The target is the high frequency lysogenization protein HflD homolog from Shewanella amazonensis: MSQMQARTMAFAGILQALAQVQYIARHGDSDTDAMAASFNTIMVTNPEQPEDVYADKDQLRVGYKWILNQLGDGESKDVEMTRYLVGLLALERKLSRSNAALGMLSERINQIHRQLNHFAITDEQVIANLASIYSDIISNLGPKLQITGNPNVLQRPLVQQKIRALLLAAMRSAVLWRQLGGKRRHLVFARKAIVDTAKKNLTL

The starting nanobody, numbered sequentially along its chain, is: EVQLVESGGGLVQPGRSLTLSCAASGFTLSDFDVGWYRQAPGKQRELVAAIVGSDIYYADSVKGRFTISRDNAKNSIYLQMNSLRPEDTALYYCAAISLVTDELYWGQGTQVTVSS

Modelled complex:
């Protein structure tokens, strides 16, 4: 897999997680398989190759389709998704510059590995722990990312935990995207190249 | 004040060449990634070419015909346009994005008209 293919795959991972955040915030419903796909990316901390982070290729296709929607030539771009992406990338920039935050993140993820000896990745105890990692380490790095949706849904504690855990998964993919040379300027100057790569990756 | 000023547009016959220039002022161009966009009447503004770090990108419609370059010492960005076609008729814009702030700056544009 080329550098550009792997970079675009990581970008799809961001959007696949953010798409779940958006859906859950509006409807309260969650897809256990989709959440598991995103949460499992958090747990792959030392991949031999970038593609090892993304074991569920079917769930990743959602992310590629969002790339086509947001960066393609179409007229119906989702402003809310753009706001989530920009806010998430701003927090990732702060994370990348904080050795203290990276160290705490690494230790907390190791604790999740031990928890998984007894629980599934989507069990409520694991979701709660993933959510607390986001709240304790990521959310405080900069301006909080405001999630919009149905107020009655957003007030539910389990919904809040699922959203925060998915934001952590999006952050994991954002870190990988940057490590693979992803730059916010690519979203302005390299849209066509990203879209073409996403189309190619959809046929794999 | 950051300014981008395009020049070199005009009326040309199909098959001919034209060089667009973009003079940057109020900033050091080496602190920016750069590109050229164009907008034909009734169409959306589209990327023509860009330099992002060491990577160079072209629209499929201009690959092999157009070349983007930059001269940081002259604070200038160029677009060499060869084998021009009527479909290349558009208002051409220079663009720059700050490596520090991610702010996007646009020029006012220069008209290129390719007419038989």
């Amino acid at each position: 897999m080329s550098q550009m293919q792997a970079r675009t795959m990581a970008f799809a991972g961001i959007l696949q997680a953010l798409a779940q955040v958006q859906y859950i915030a509006r409807h309260g419903d969650s897809d256990t398989d989709a959440m598991a796909a995103s949460f499992n990316t958090i747990m792959v901390t030392n991949p031999e190759q970038p593609e090892d982070v993304y074991a569920d290729k079917d769930q990743l296709r959602v992310g590629y389709k969002w790339i086509l929607n947001q960066l393609g030539d179409g007229e119906s771009k989702d402003v809310e998704m753009t706001r989530y992406l920009v806010g998430l990338l701003a927090l990732e920039r702060k994370l990348s510059r904080s050795n203290a935050a990276l160290g705490m993140l690494s230790e907390r993820i190791n604790q999740i590995h031990r928890q998984l000896n007894h629980f599934a990745i989507t069990d409520e105890q694991v979701i709660a722990n993933l959510a607390s990692i986001y709240s304790d380490i990521i959310s405080n790095l900069g301006p909080k990312l405001q999630i919009t949706g149905n107020p009655n849904v957003l007030q539910r504690p389990l919904v809040q935990q699922k959203i925060r855990a998915l934001l952590l998964a999006a952050m994991r993919s954002a870190v990988l995207w940057r490590q693979l040379g992803g730059k916010r300027r690519h979203l302005v100057f390299a849209r066509k190249a990203i879209v073409d790569t996403a189309k190619k990756n959809l046929t794999l | 004040e950051v300014q981008l000023v395009e020049s070199g547009g005009g009326l040309v016959q199909p098959g001919r060449s034209l060089t667009l220039s973009c003079a940057a002022s109020g900033f050091t161009l080496s602190d920016f990634d750069v590109g050229w966009y164009r907008q034909a009447p009734g169409k959306q503004r589209e990327l023509v070419a860009a330099i992002v770090g060491s990577d160079i990108y072209y629209a499929d419609s201009v690959k092999g015909r157009f070349t983007i370059s930059r001269d940081n010492a002259k604070n200038s960005i160029y677009l060499q346009m060869n084998s021009l076609r009527p479909e290349d008729t558009a208002l051409y814009y220079c663009a720059a994005i700050s490596l520090v702030t991610d702010e996007l700056y646009w020029g006012q544009g220069t008209q290129v008209t390719v007419s038989s």

Every structure and binding effect described here is a prediction, and none has been measured.

## Design 1: A96Y/V100S

What happens when A96Y/V100S puts a large aromatic ring and a small polar side chain into the binder's CDR3? The pair is expected to hurt. The nanobody has no reliable placement on the target before or after, so contacts cannot explain the result. The starting sequence remains the running best.

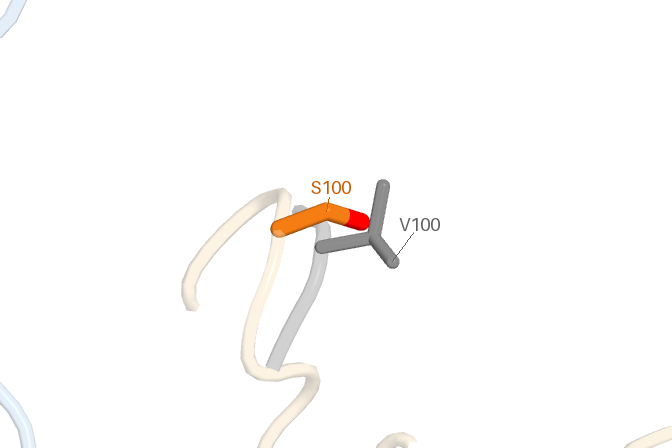
V100S is shown with no target residue near enough to draw; in close-ups, the old side chain is gray, the new one orange and target residues blue. Here and below, any dashes link polar atoms that lie close in one sampled model; the discussion ignores those that don't recur across predictions.

## Design 2: I97Y

What about a ring one position along, with I97Y alone? This is also expected to hurt. Tyrosine is bulkier and more polar than isoleucine, but neither version settles into a trustworthy complex, so the reason stays open. The binder keeps I97.

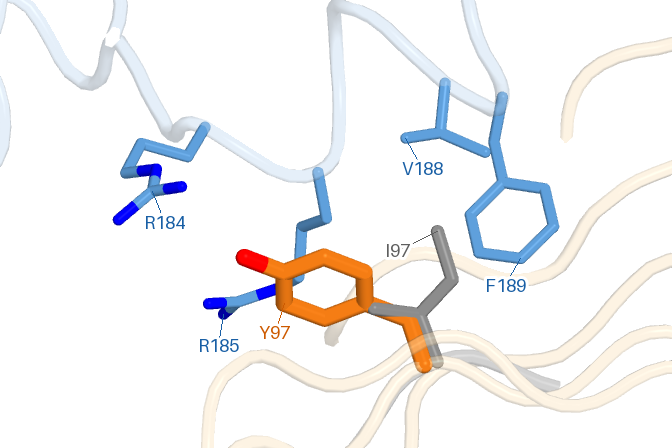
I97Y is shown with target R184, R185, V188 and F189.

## Design 3: V100E

How does a negative charge in CDR3, from V100E, fare? It is expected to help, and this design becomes the running best. The nanobody now takes up a well-defined position, with its E100 making a backbone hydrogen bond to target R93. An acid plausibly suits this arginine-rich surface, although no salt bridge from E100 appears here to confirm that reading.

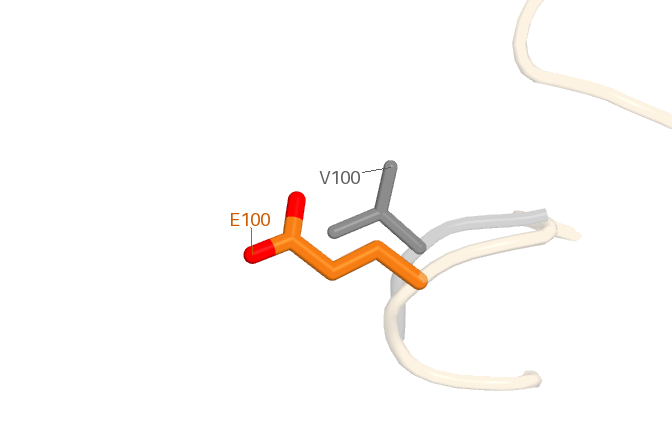
V100E is shown with no target residue close enough to be drawn.

## Design 4: L99P

With E100 carried forward, what does L99P do next door? It is expected to hurt badly. Binder L99 rests against target R185, and with proline the complex is no longer clearly defined. Proline restricts the backbone and removes its amide hydrogen, which may distort CDR3. The substitution is dropped.

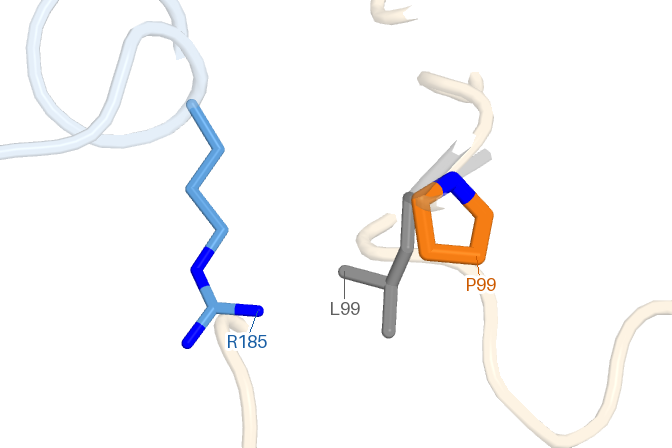
L99P is shown beside target R185.

## Design 5: L104V

Does it matter if L104V shortens a side chain near the end of CDR3? The shorter residue is expected to hurt. Binder L104 has no consistent contact with the target, yet valine leaves the nanobody's placement uncertain. Contacts do not explain this; perhaps leucine, which stays, supports the loop's shape.

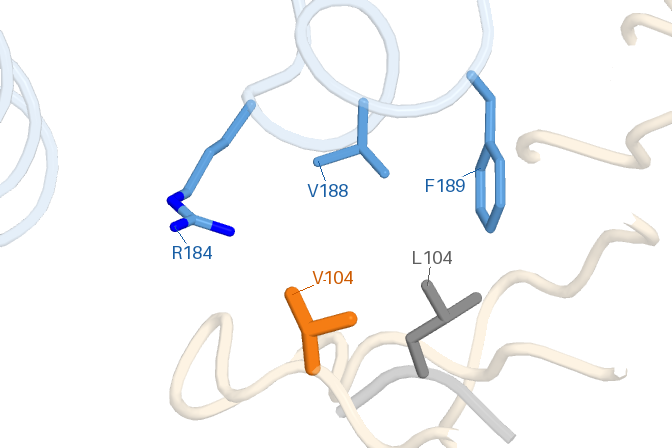
L104V is shown with target R184, V188 and F189.

## Design 6: I97A/L99R

Suppose I97A/L99R trims one CDR3 side chain and makes another positive: what follows? Together they are expected to hurt, and neither is kept. In the running best, binder I97 lies against target R185, V188 and F189, while binder L99 also meets R185. The new design has no dependable binding position. Lost hydrophobic packing or repulsion between arginines could be responsible, and this pair cannot separate them.

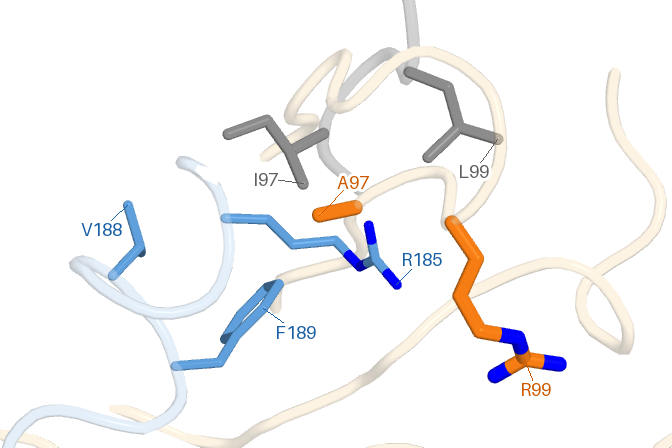
I97A/L99R is shown with target R185, V188 and F189.

## Design 7: D33R/I97V

What comes of D33R/I97V, a charge reversal in CDR1 with a small trim in CDR3? The combination is expected to hurt severely and is set aside. Binder D33 forms a salt bridge with target R185 and touches target F189, but after the change no convincing complex emerges. Arginine would face a like charge, a likely cost, though valine may also fill the space at binder position 97 less well.

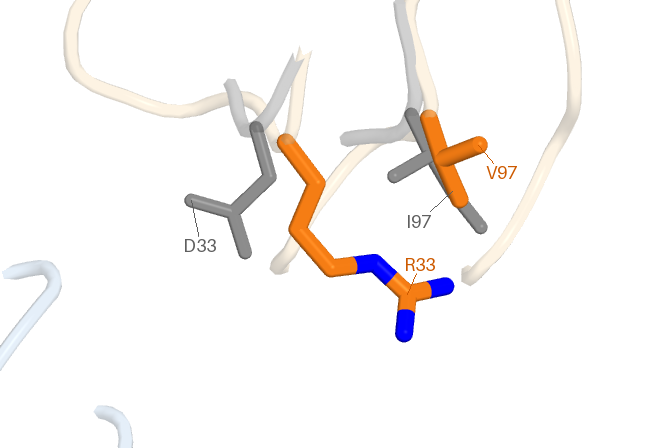
D33R/I97V is shown with the old binder laid onto the new pose and no target residue near enough to draw.

## Design 8: V52S

Turning to CDR2, how does V52S compare with the running best? It is expected to hurt a great deal. Binder V52 sits against the rings of target H186 and F189, whereas the serine version cannot be placed reliably. A small hydroxyl-bearing side chain probably covers those rings poorly, and valine stays.

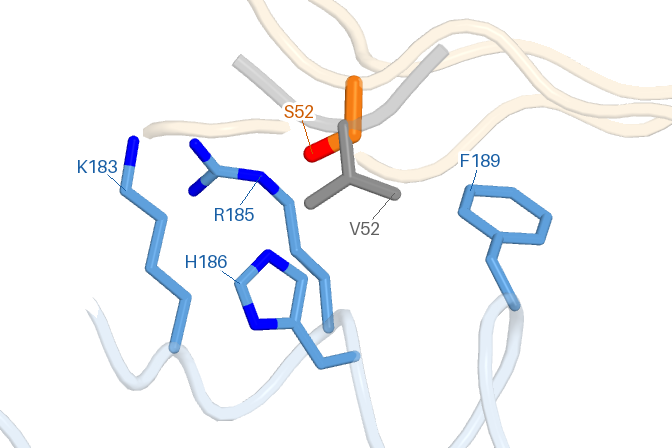
V52S is shown with target K183, R185, H186 and F189.

## Design 9: I97W

What if I97W brings the largest side chain into CDR3? Tryptophan is expected to hurt greatly. The fit of binder I97 against target R185, V188 and F189 gives way to an uncertain complex. Taken with the tyrosine result, this suggests a space that suits a branched aliphatic residue better than a broad ring. The running best is unchanged.

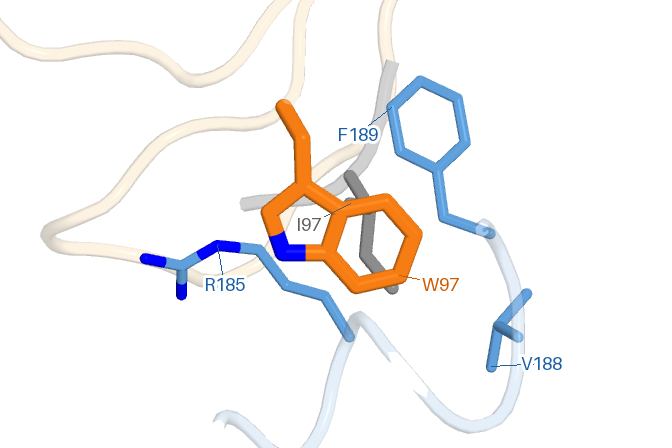
I97W is shown with target R185, V188 and F189.

## Design 10: D55E

What is the effect of D55E, which keeps a CDR2 charge and adds a methylene group? It is expected to help greatly, and E55 joins E100 in the running best. Either acid forms a salt bridge with target R7 and a hydrogen bond to target H186. What is new lies nearby, where binder Y57 now leans on target M4. The longer reach of glutamate may let CDR2 sit more comfortably while holding the same partners, although the contacts alone hardly account for so large a gain.

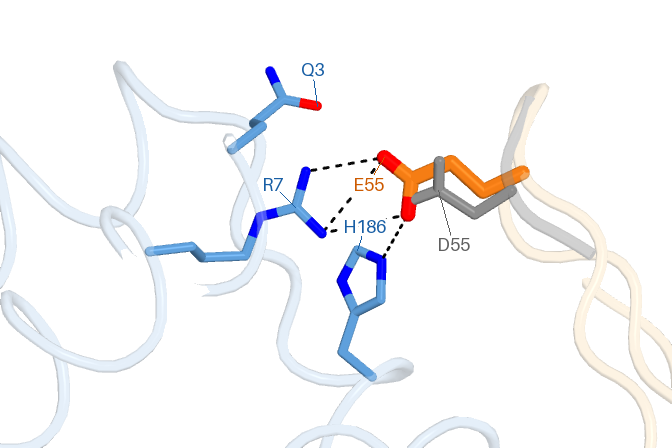
D55E is shown with target Q3, R7 and H186.

## Design 11: G53D/D102F

Where does G53D/D102F lead, adding an acid to CDR2 and removing one from CDR3? On balance it is expected to hurt, so the pair is not kept. Binder G53 has no lasting contact, while D53 forms salt bridges with target K183 and R185. Binder F102 lies against target R184, R185 and V188 but gives up the salt bridges D102 makes with those arginines. Binder Y57 also loses its hydrogen bond to target H186. The losses seem to outweigh the gains, though neither substitution is tested alone.

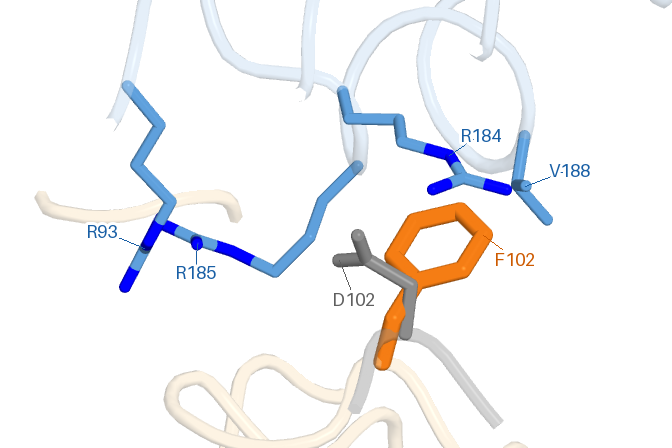
D102F is shown with target R93, R184, R185 and V188.

## Design 12: I97R

How does CDR3 respond to a long, charged side chain from I97R? Arginine is expected to hurt severely. The packing of binder I97 against target R185, V188 and F189 is replaced by no credible arrangement. A positive charge is probably ill suited to a hydrophobic patch bordered by arginine, and isoleucine remains.

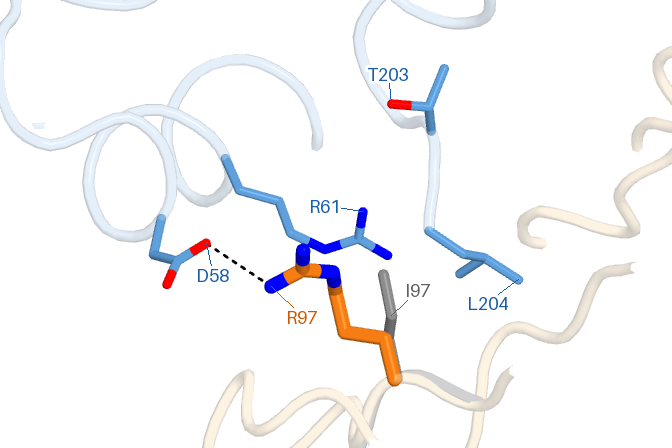
I97R is shown with the old binder laid onto the new pose, alongside target D58, R61, T203 and L204.

## Design 13: G35F/L99N

And G35F/L99N, with a ring in CDR1 and a short amide in CDR3? This design is expected to hurt badly and goes no further. Binder G35 only grazes target F189, and binder L99 rests on target R185; after the substitutions, the binding position is unresolved. Phenylalanine may crowd the space that target F189 occupies, but asparagine could share the blame.

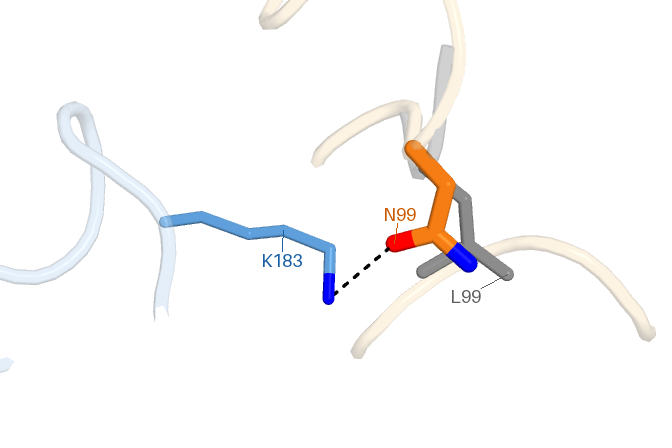
L99N is shown near target K183, with the old binder laid onto the new pose.

## Design 14: L99Y

What does CDR3 make of L99Y on its own? It is expected to make little difference, so the running best stands. Like leucine, binder Y99 lies against target R185, and it adds a backbone hydrogen bond to target R93 without evident benefit. The position appears to accept quite different side chains that can stretch alongside the arginine.

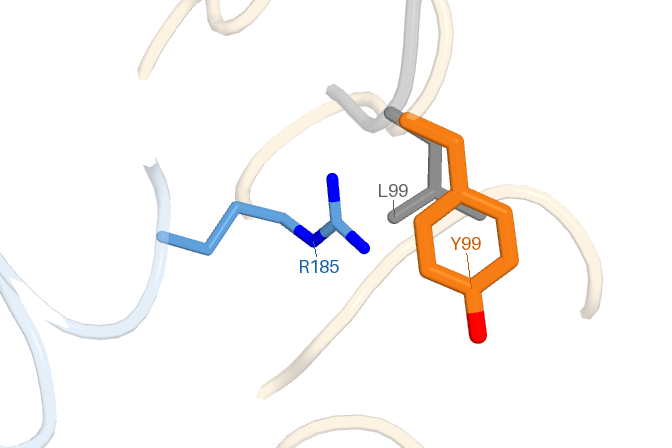
L99Y is shown beside target R185.

## Design 15: Y57H

What happens when Y57H exchanges one aromatic ring for another in CDR2? The exchange is expected to hurt greatly. Binder Y57 spans target M4, H186, A190 and A193 and hydrogen bonds to H186, while histidine retains only the contact with A190. A new contact between binder D60 and target K192 does not compensate. The smaller, more polar ring probably cannot cover this surface, and tyrosine stays.

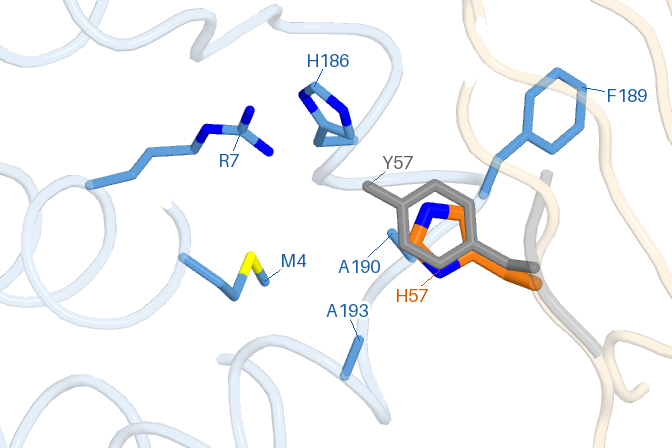
Y57H is shown with target M4, R7, H186, F189, A190 and A193.

## Design 16: L99K/D102F

How do a lysine and a phenylalanine in CDR3, L99K/D102F, work together? Predicted binding is about unchanged, and the pair is not adopted. Binder K99 lies against target R185 as leucine does, presumably through its hydrocarbon stem. Binder F102 again trades salt bridges for packing against target R184, R185 and V188. Elsewhere, binder E100 gains a salt bridge with target R97, while binder Y57 leaves target M4. These shifts may roughly cancel.

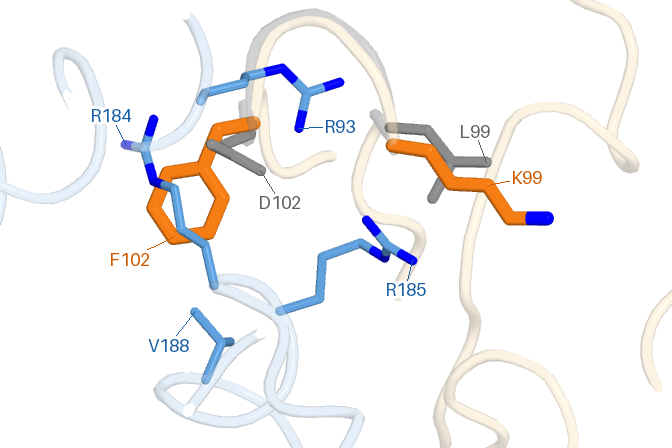
L99K/D102F is shown with target R93, R184, R185 and V188.

## Design 17: G53D/L99K

What of G53D/L99K, which pairs the CDR2 acid with the CDR3 lysine? It is expected to help slightly, and both substitutions enter the running best. Where glycine has no regular partner, binder D53 forms salt bridges with target K183 and R185, and binder K99 preserves leucine's contact with R185. Binder Y57 loses its hydrogen bond to target H186, which may limit the gain. Adding an acid while retaining binder D102 is a plausible advantage, but neither substitution can take the credit alone.

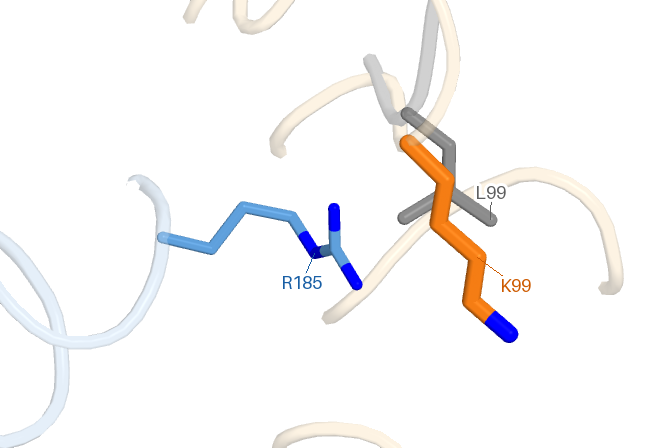
L99K is shown beside target R185.

## Design 18: E55D

In this new setting, what does E55D do by restoring the original CDR2 aspartate? The reversal is expected to hurt badly, so E55 stays. Glutamate forms a salt bridge with target R7 and a hydrogen bond to target H186, whereas aspartate now holds no stable contact. Binder Y57 comes away from target M4 and H186, and binder I97 from target V188.

Other contacts appear without making up the loss: binder D60 meets target K192, binder L104 meets target V188, and binder K99 makes a backbone hydrogen bond to target R93. Such scattered changes suggest that the length of this acid influences how the whole nanobody sits.

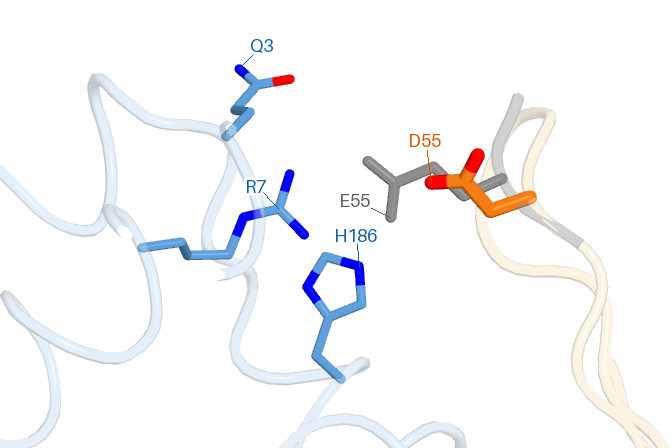
E55D is shown with target Q3, R7 and H186.

## What the predictions favor

The best design overall is design 17, which carries G53D/D55E/L99K/V100E. It has a confidently modelled interface and is predicted to bind far better than the starting nanobody.

Its sequence is: EVQLVESGGGLVQPGRSLTLSCAASGFTLSDFDVGWYRQAPGKQRELVAAIVDSEIYYADSVKGRFTISRDNAKNSIYLQMNSLRPEDTALYYCAAISKETDELYWGQGTQVTVSS

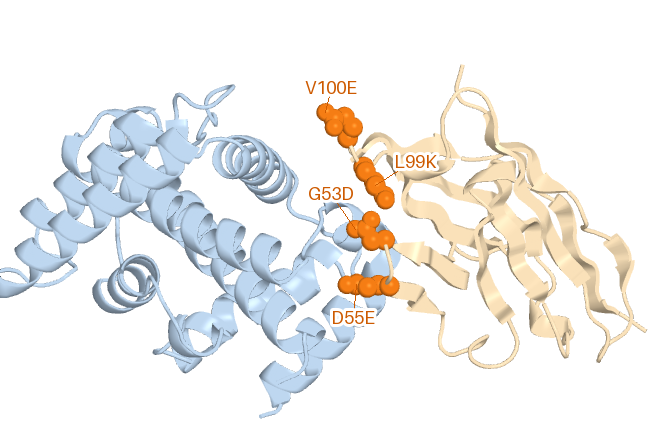
The whole final complex is shown with the target pale blue, the binder pale orange and the side chains that differ from the start as orange spheres.

The predictions favor a closely fitted hydrophobic center around target F189, which is met by binder D33, Y37, L47, A50, V52, A95 and I97. Valine at binder position 52 and isoleucine at 97 outperform the alternatives tried, as does tyrosine at 57, which covers the neighboring helical surface. Binder framework residues also take part, though they are never varied: Y37 hydrogen bonds to the backbone of target V188, and D60 pairs with target K192 while lying near the like charge of target D196.

Around that center, the models favor acids facing the target's basic residues. Binder D33 pairs with target R185, binder D53 with target K183 and R185, and binder D102 with target R93 in the final complex. The clearest single gains come from glutamate at binder position 100 and especially at 55, where it reaches target R7 and H186. Binder position 99 is more permissive, with leucine, tyrosine or lysine all lying along target R185.

In the binder, the predictions argue against rings or arginine at 97, proline at 99, and smaller side chains at 52, 55, 57 or 104. With less certainty, because they appear only in pairs, they also disfavor arginine at 33 and phenylalanine at 35 or 102.